Client: What is the target, and where does the binder sit?

Consultant: It is a translationally-controlled tumor protein homolog from Dikarya, a group of fungi. The site is helical, with lysines such as those lining many protein surfaces set among nonpolar side chains.

Client: The target sequence is: MKLYKDILTGDDVFTDANPIQLVDDIAYEVDCAMITIGSVNVDTGANASAEEAEEGVDDQAVQVNNVVDSCKLQPTNFDKKSYLTYLKGYMKAVKKELESTNPGRVEGFEKGAAAFAKKIVNNFKNYEFYTTESMNPDGIVLLLNYREDGVTPFFTVWKDGLKEEKL

The starting binder is a nanobody, numbered sequentially along its chain: QVQLQESGGGLVQPGGSLRLSCAASGSIITILDMGWYRQAPGKQREQVATIFLFGFTNYADSVKGRFTISRDNAKNTVYLQMNSLKPEDTAVYYCNAEYSTDTEPNQDSWGQGTQVTVSS

Consultant: All the structures and binding effects we discuss are computed predictions, not measurements.

Client: Take the nanobody mutation D33W in CDR1. D33 packs against the target's K118 and forms a salt bridge with it.

Consultant: Predicted binding is reduced. W33 rests on the target's A114 instead, which probably cannot make up for the lost charge pair.

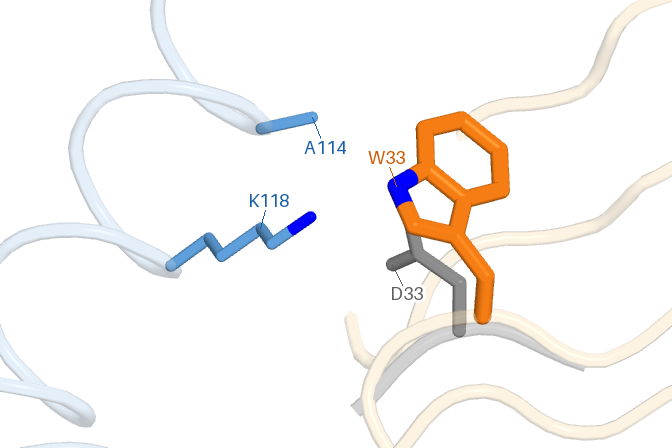
D33W beside target A114 and K118, with the old side chain gray, the new one orange and target residues blue. Here and below, any dashes link polar atoms that lie close in one sampled model; the text counts only contacts that most of the models share.

Client: What about N106R in CDR3? N106 lies against the target's N122 and hydrogen-bonds to it, partly through the backbone.

Consultant: That mutant ranks worse and has no reliable modelled pose. A long, positive side chain may be unwelcome near the target's lysines.

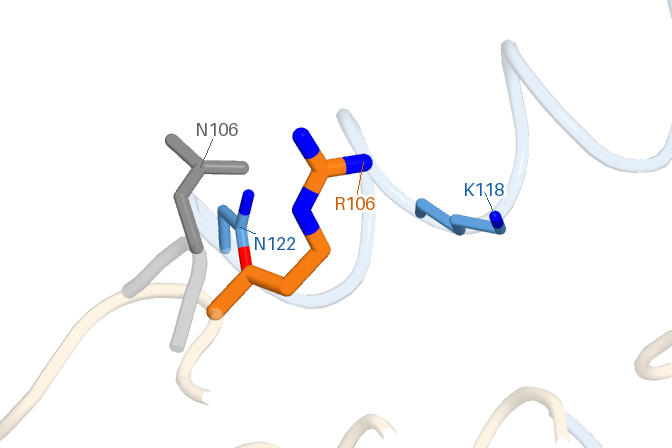
N106R with target K118 and N122.

Client: And L32V in CDR1, where the leucine touches the target's K118 and V121?

Consultant: Computed binding goes down, and the binder's placement becomes uncertain. Valine may be too short to reach those residues.

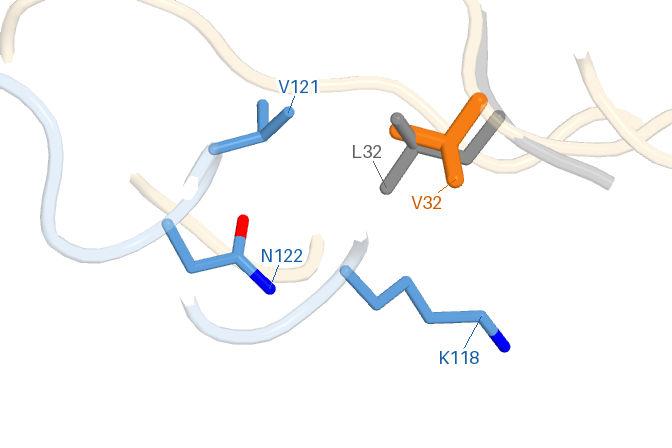
L32V near target K118, V121 and N122.

Client: Suppose L32Y is paired with F54L in CDR2. L32 meets the target's K118 and V121, while F54 sits against its L87, K88, A114 and A117.

Consultant: The pair is predicted to destabilize the complex greatly. No dependable pose emerges. Two nonpolar contacts change at once, so neither mutation can be blamed individually.

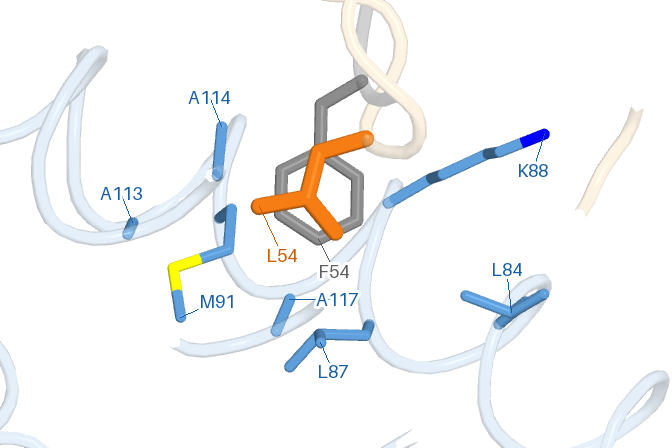
F54L among target L84, L87, K88, M91, A114 and A117.

Client: How about F54K alone, replacing that same ring?

Consultant: It is computed to be strongly unfavorable, again without a trustworthy pose. Lysine likely fares badly because it brings a charge into a largely nonpolar patch edged by the target's K88. The starting sequence remains the best design so far.

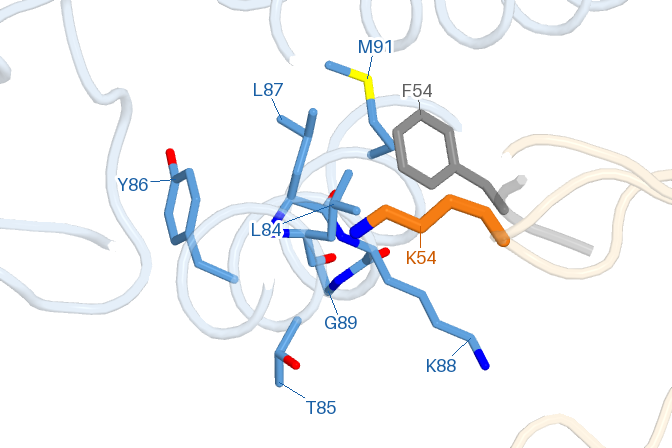
F54K overlaid on the earlier design's pose, with target L84, L87, K88 and M91.

Client: What does S100V do? This CDR3 serine hydrogen-bonds to the target's N122.

Consultant: Predicted binding is improved, making this the best design so far. V100 nestles against the target's K80 and V121, and the binder's I29 and T30 now reach the target's K81 and L84, respectively. Nonpolar packing seems to be worth more here than the serine's hydrogen bond.

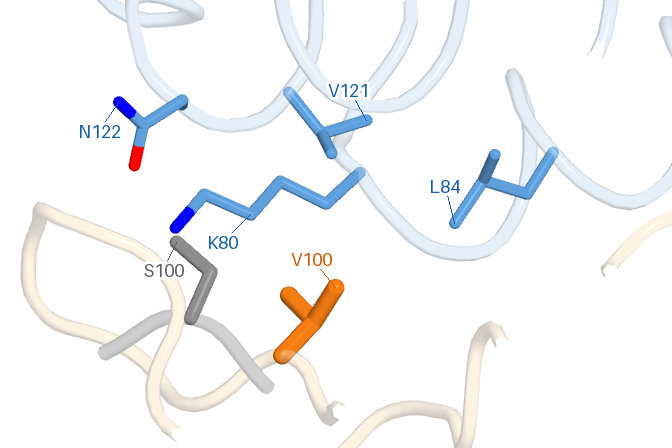
S100V with target K80, L84, V121 and N122.

Client: Keeping V100, consider T30V with N106K. In CDR1, T30 touches the target's L84. N106 contacts its V121 and hydrogen-bonds with its K118 and N122.

Consultant: This mutant ranks worse. V30 touches the target's K81 and L84, but K106 retains only a backbone hydrogen bond to N122. The added positive charge may be responsible, though T30V could contribute.

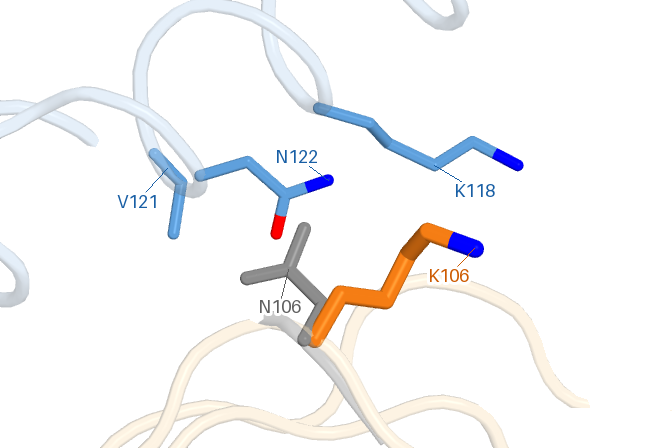
N106K with target K118, V121 and N122.

Client: On the S100V design, what about L32F, replacing the leucine against the target's K118 and V121?

Consultant: Predicted binding is essentially unchanged, so it is not kept. F32 touches the same two residues, while the binder's T101 and T103 lose backbone hydrogen bonds to the target's K80. The ring apparently fits without a net gain.

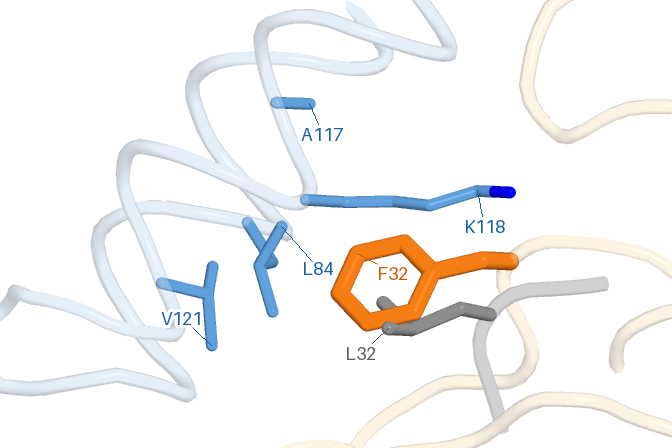
L32F beside target L84, A117, K118 and V121.

Client: And F54Y? In this design, F54 contacts the target's L87, K88, M91, A113, A114 and A117.

Consultant: It ranks about the same, and F54 stays. Y54 packs against the target's L84, L87, K88 and M91 and hydrogen-bonds to the L84 backbone, but leaves the three alanines. The gains and losses plausibly cancel.

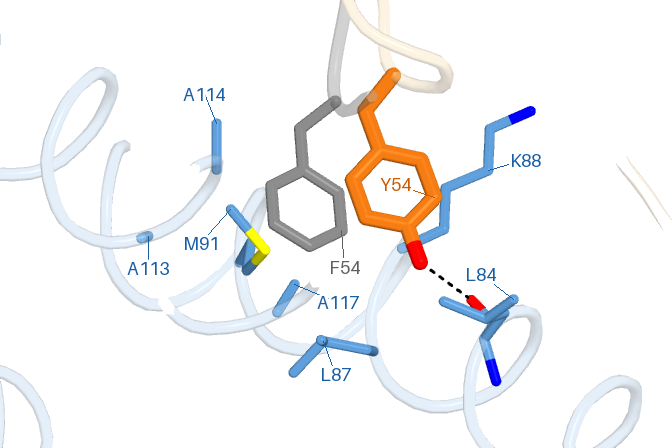
F54Y among target L84, L87, K88, M91, A113, A114 and A117.

Client: Consider F56G with N106L. In CDR2, F56 leans on the target's E110 and K111, and N106 still contacts its K118, V121 and N122.

Consultant: Computed binding goes up, and both mutations join V100 in the best design so far. G56 only grazes E110, while the binder's F52 gains contact with the target's K111 and A114. L106 packs against K118 and keeps the backbone hydrogen bond to N122. Removing one ring may let another approach, and leucine may suit the lysine's hydrocarbon stem, but the two effects cannot be separated.

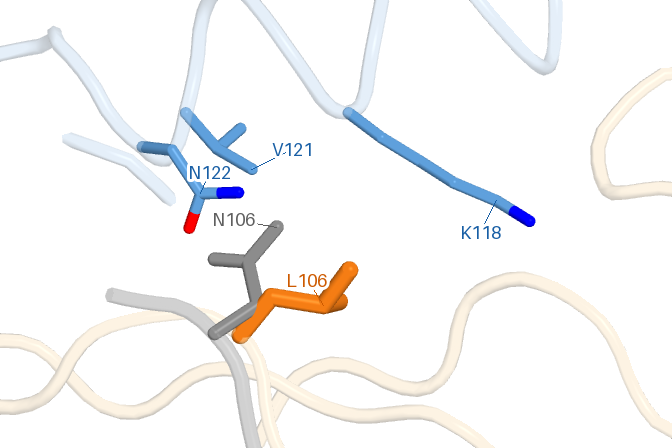
N106L with target K118, V121 and N122.

Client: What does L32F do in this background, where L32 packs only against the target's K118?

Consultant: Here it is predicted to stabilize the complex, and it is carried forward. F32 spans the target's L84, A117, K118 and V121, and the binder's T30 gains a hydrogen bond to the target's K88. The preceding mutations may have shifted the fit so that the ring reaches more surface. A neutral mutation can be worth revisiting once the interface changes.

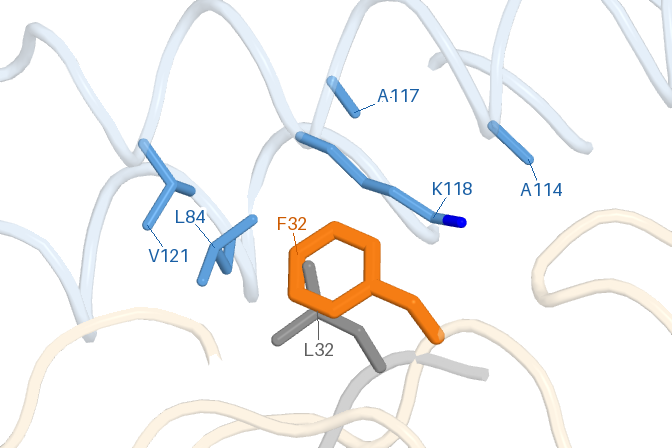
L32F with target L84, A114, A117, K118 and V121.

Client: With F32 in place, what about I29Y? This CDR1 isoleucine lies against the target's K81 and L84.

Consultant: The mutation is computed to be unfavorable. Y29 keeps only K81, and the binder's V100 loses the target's V121. The larger ring probably fits this spot less snugly.

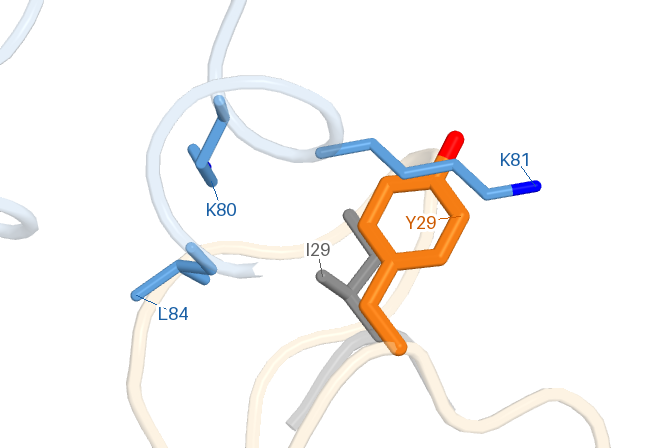
I29Y near target K80, K81 and L84.

Client: And D33L, replacing the aspartate paired with the target's K118?

Consultant: Predicted binding is reduced. L33 finds no lasting contact, and the binder's F54 and V100 lose some packing. Tryptophan also ranks worse here, which suggests that the negative charge is what matters.

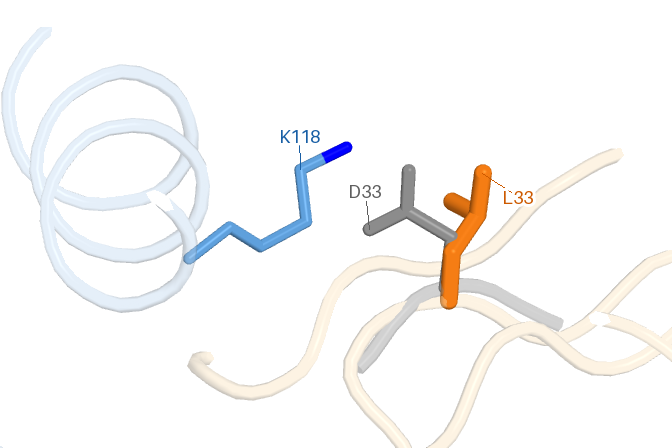
D33L beside target K118.

Client: Take G55N with L106K. In CDR2, G55 just brushes the target's K95 and E110, while L106 rests on its K118 and N122.

Consultant: Computed binding drops sharply. N55 skims E110 and K106 keeps both of leucine's partners, but the binder's G56 loses a backbone hydrogen bond to E110. Charge repulsion at 106 or lost loop flexibility at 55 could be the cause, and the contacts don't settle which.

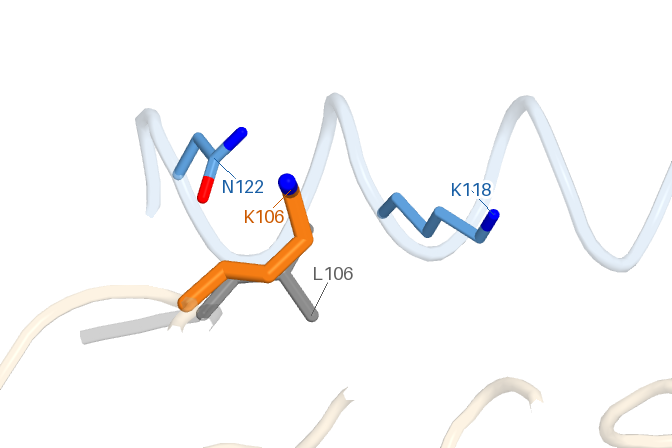
L106K with target K118 and N122.

Client: What about F32H, changing the ring that covers the target's L84, A117, K118 and V121?

Consultant: That mutant ranks far worse. H32 holds on to A117 and K118 but loses L84 and V121. A smaller, more polar ring is probably a poor match for those greasy side chains.

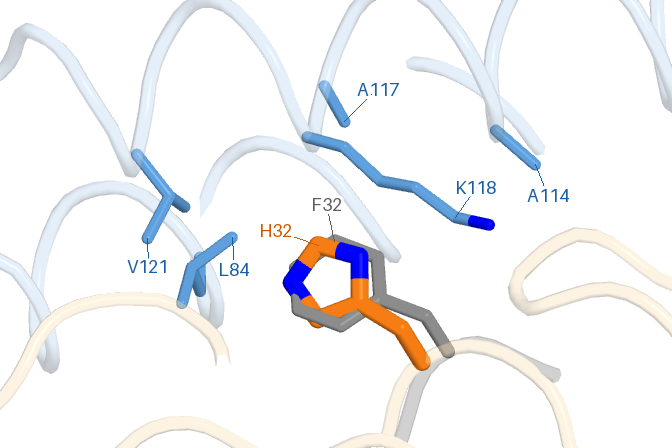
F32H with target L84, A114, A117, K118 and V121.

Client: Which design comes out best overall?

Consultant: The one carrying L32F, F56G, S100V and N106L. Its predicted binding is greatly improved over the start, and its interface is modelled with confidence.

Its sequence is: QVQLQESGGGLVQPGGSLRLSCAASGSIITIFDMGWYRQAPGKQREQVATIFLFGGTNYADSVKGRFTISRDNAKNTVYLQMNSLKPEDTAVYYCNAEYVTDTEPLQDSWGQGTQVTVSS

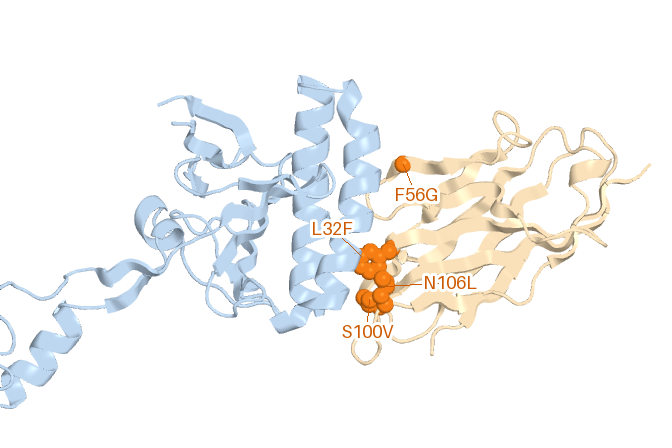
The whole final complex, with the target pale blue, the binder pale orange and side chains that differ from the start as orange spheres.

Client: So what does this target want from a binder?

Consultant: The predictions favor nonpolar packing across its helices, plus negative charge beside its K118, supplied by the binder's D33 and E98. Binder position 54 needs an aromatic ring, phenylalanine or tyrosine, against the target's L87, K88 and M91. At binder position 32, phenylalanine covers the target's L84, A117, K118 and V121, though it beats leucine only once F56G and N106L are present. Those two are favored as a pair. Aliphatic side chains suit binder positions 29 and 100, with I29 on the target's K81 and L84, and V100 on its K80 and V121.

The predictions argue against losing the binder's D33, putting valine or histidine at 32, or placing tyrosine at 29. They also disfavor positive charge facing this lysine-rich site: lysine at binder position 54 and arginine at 106 each rank worse alone, as do both double mutants with lysine at 106.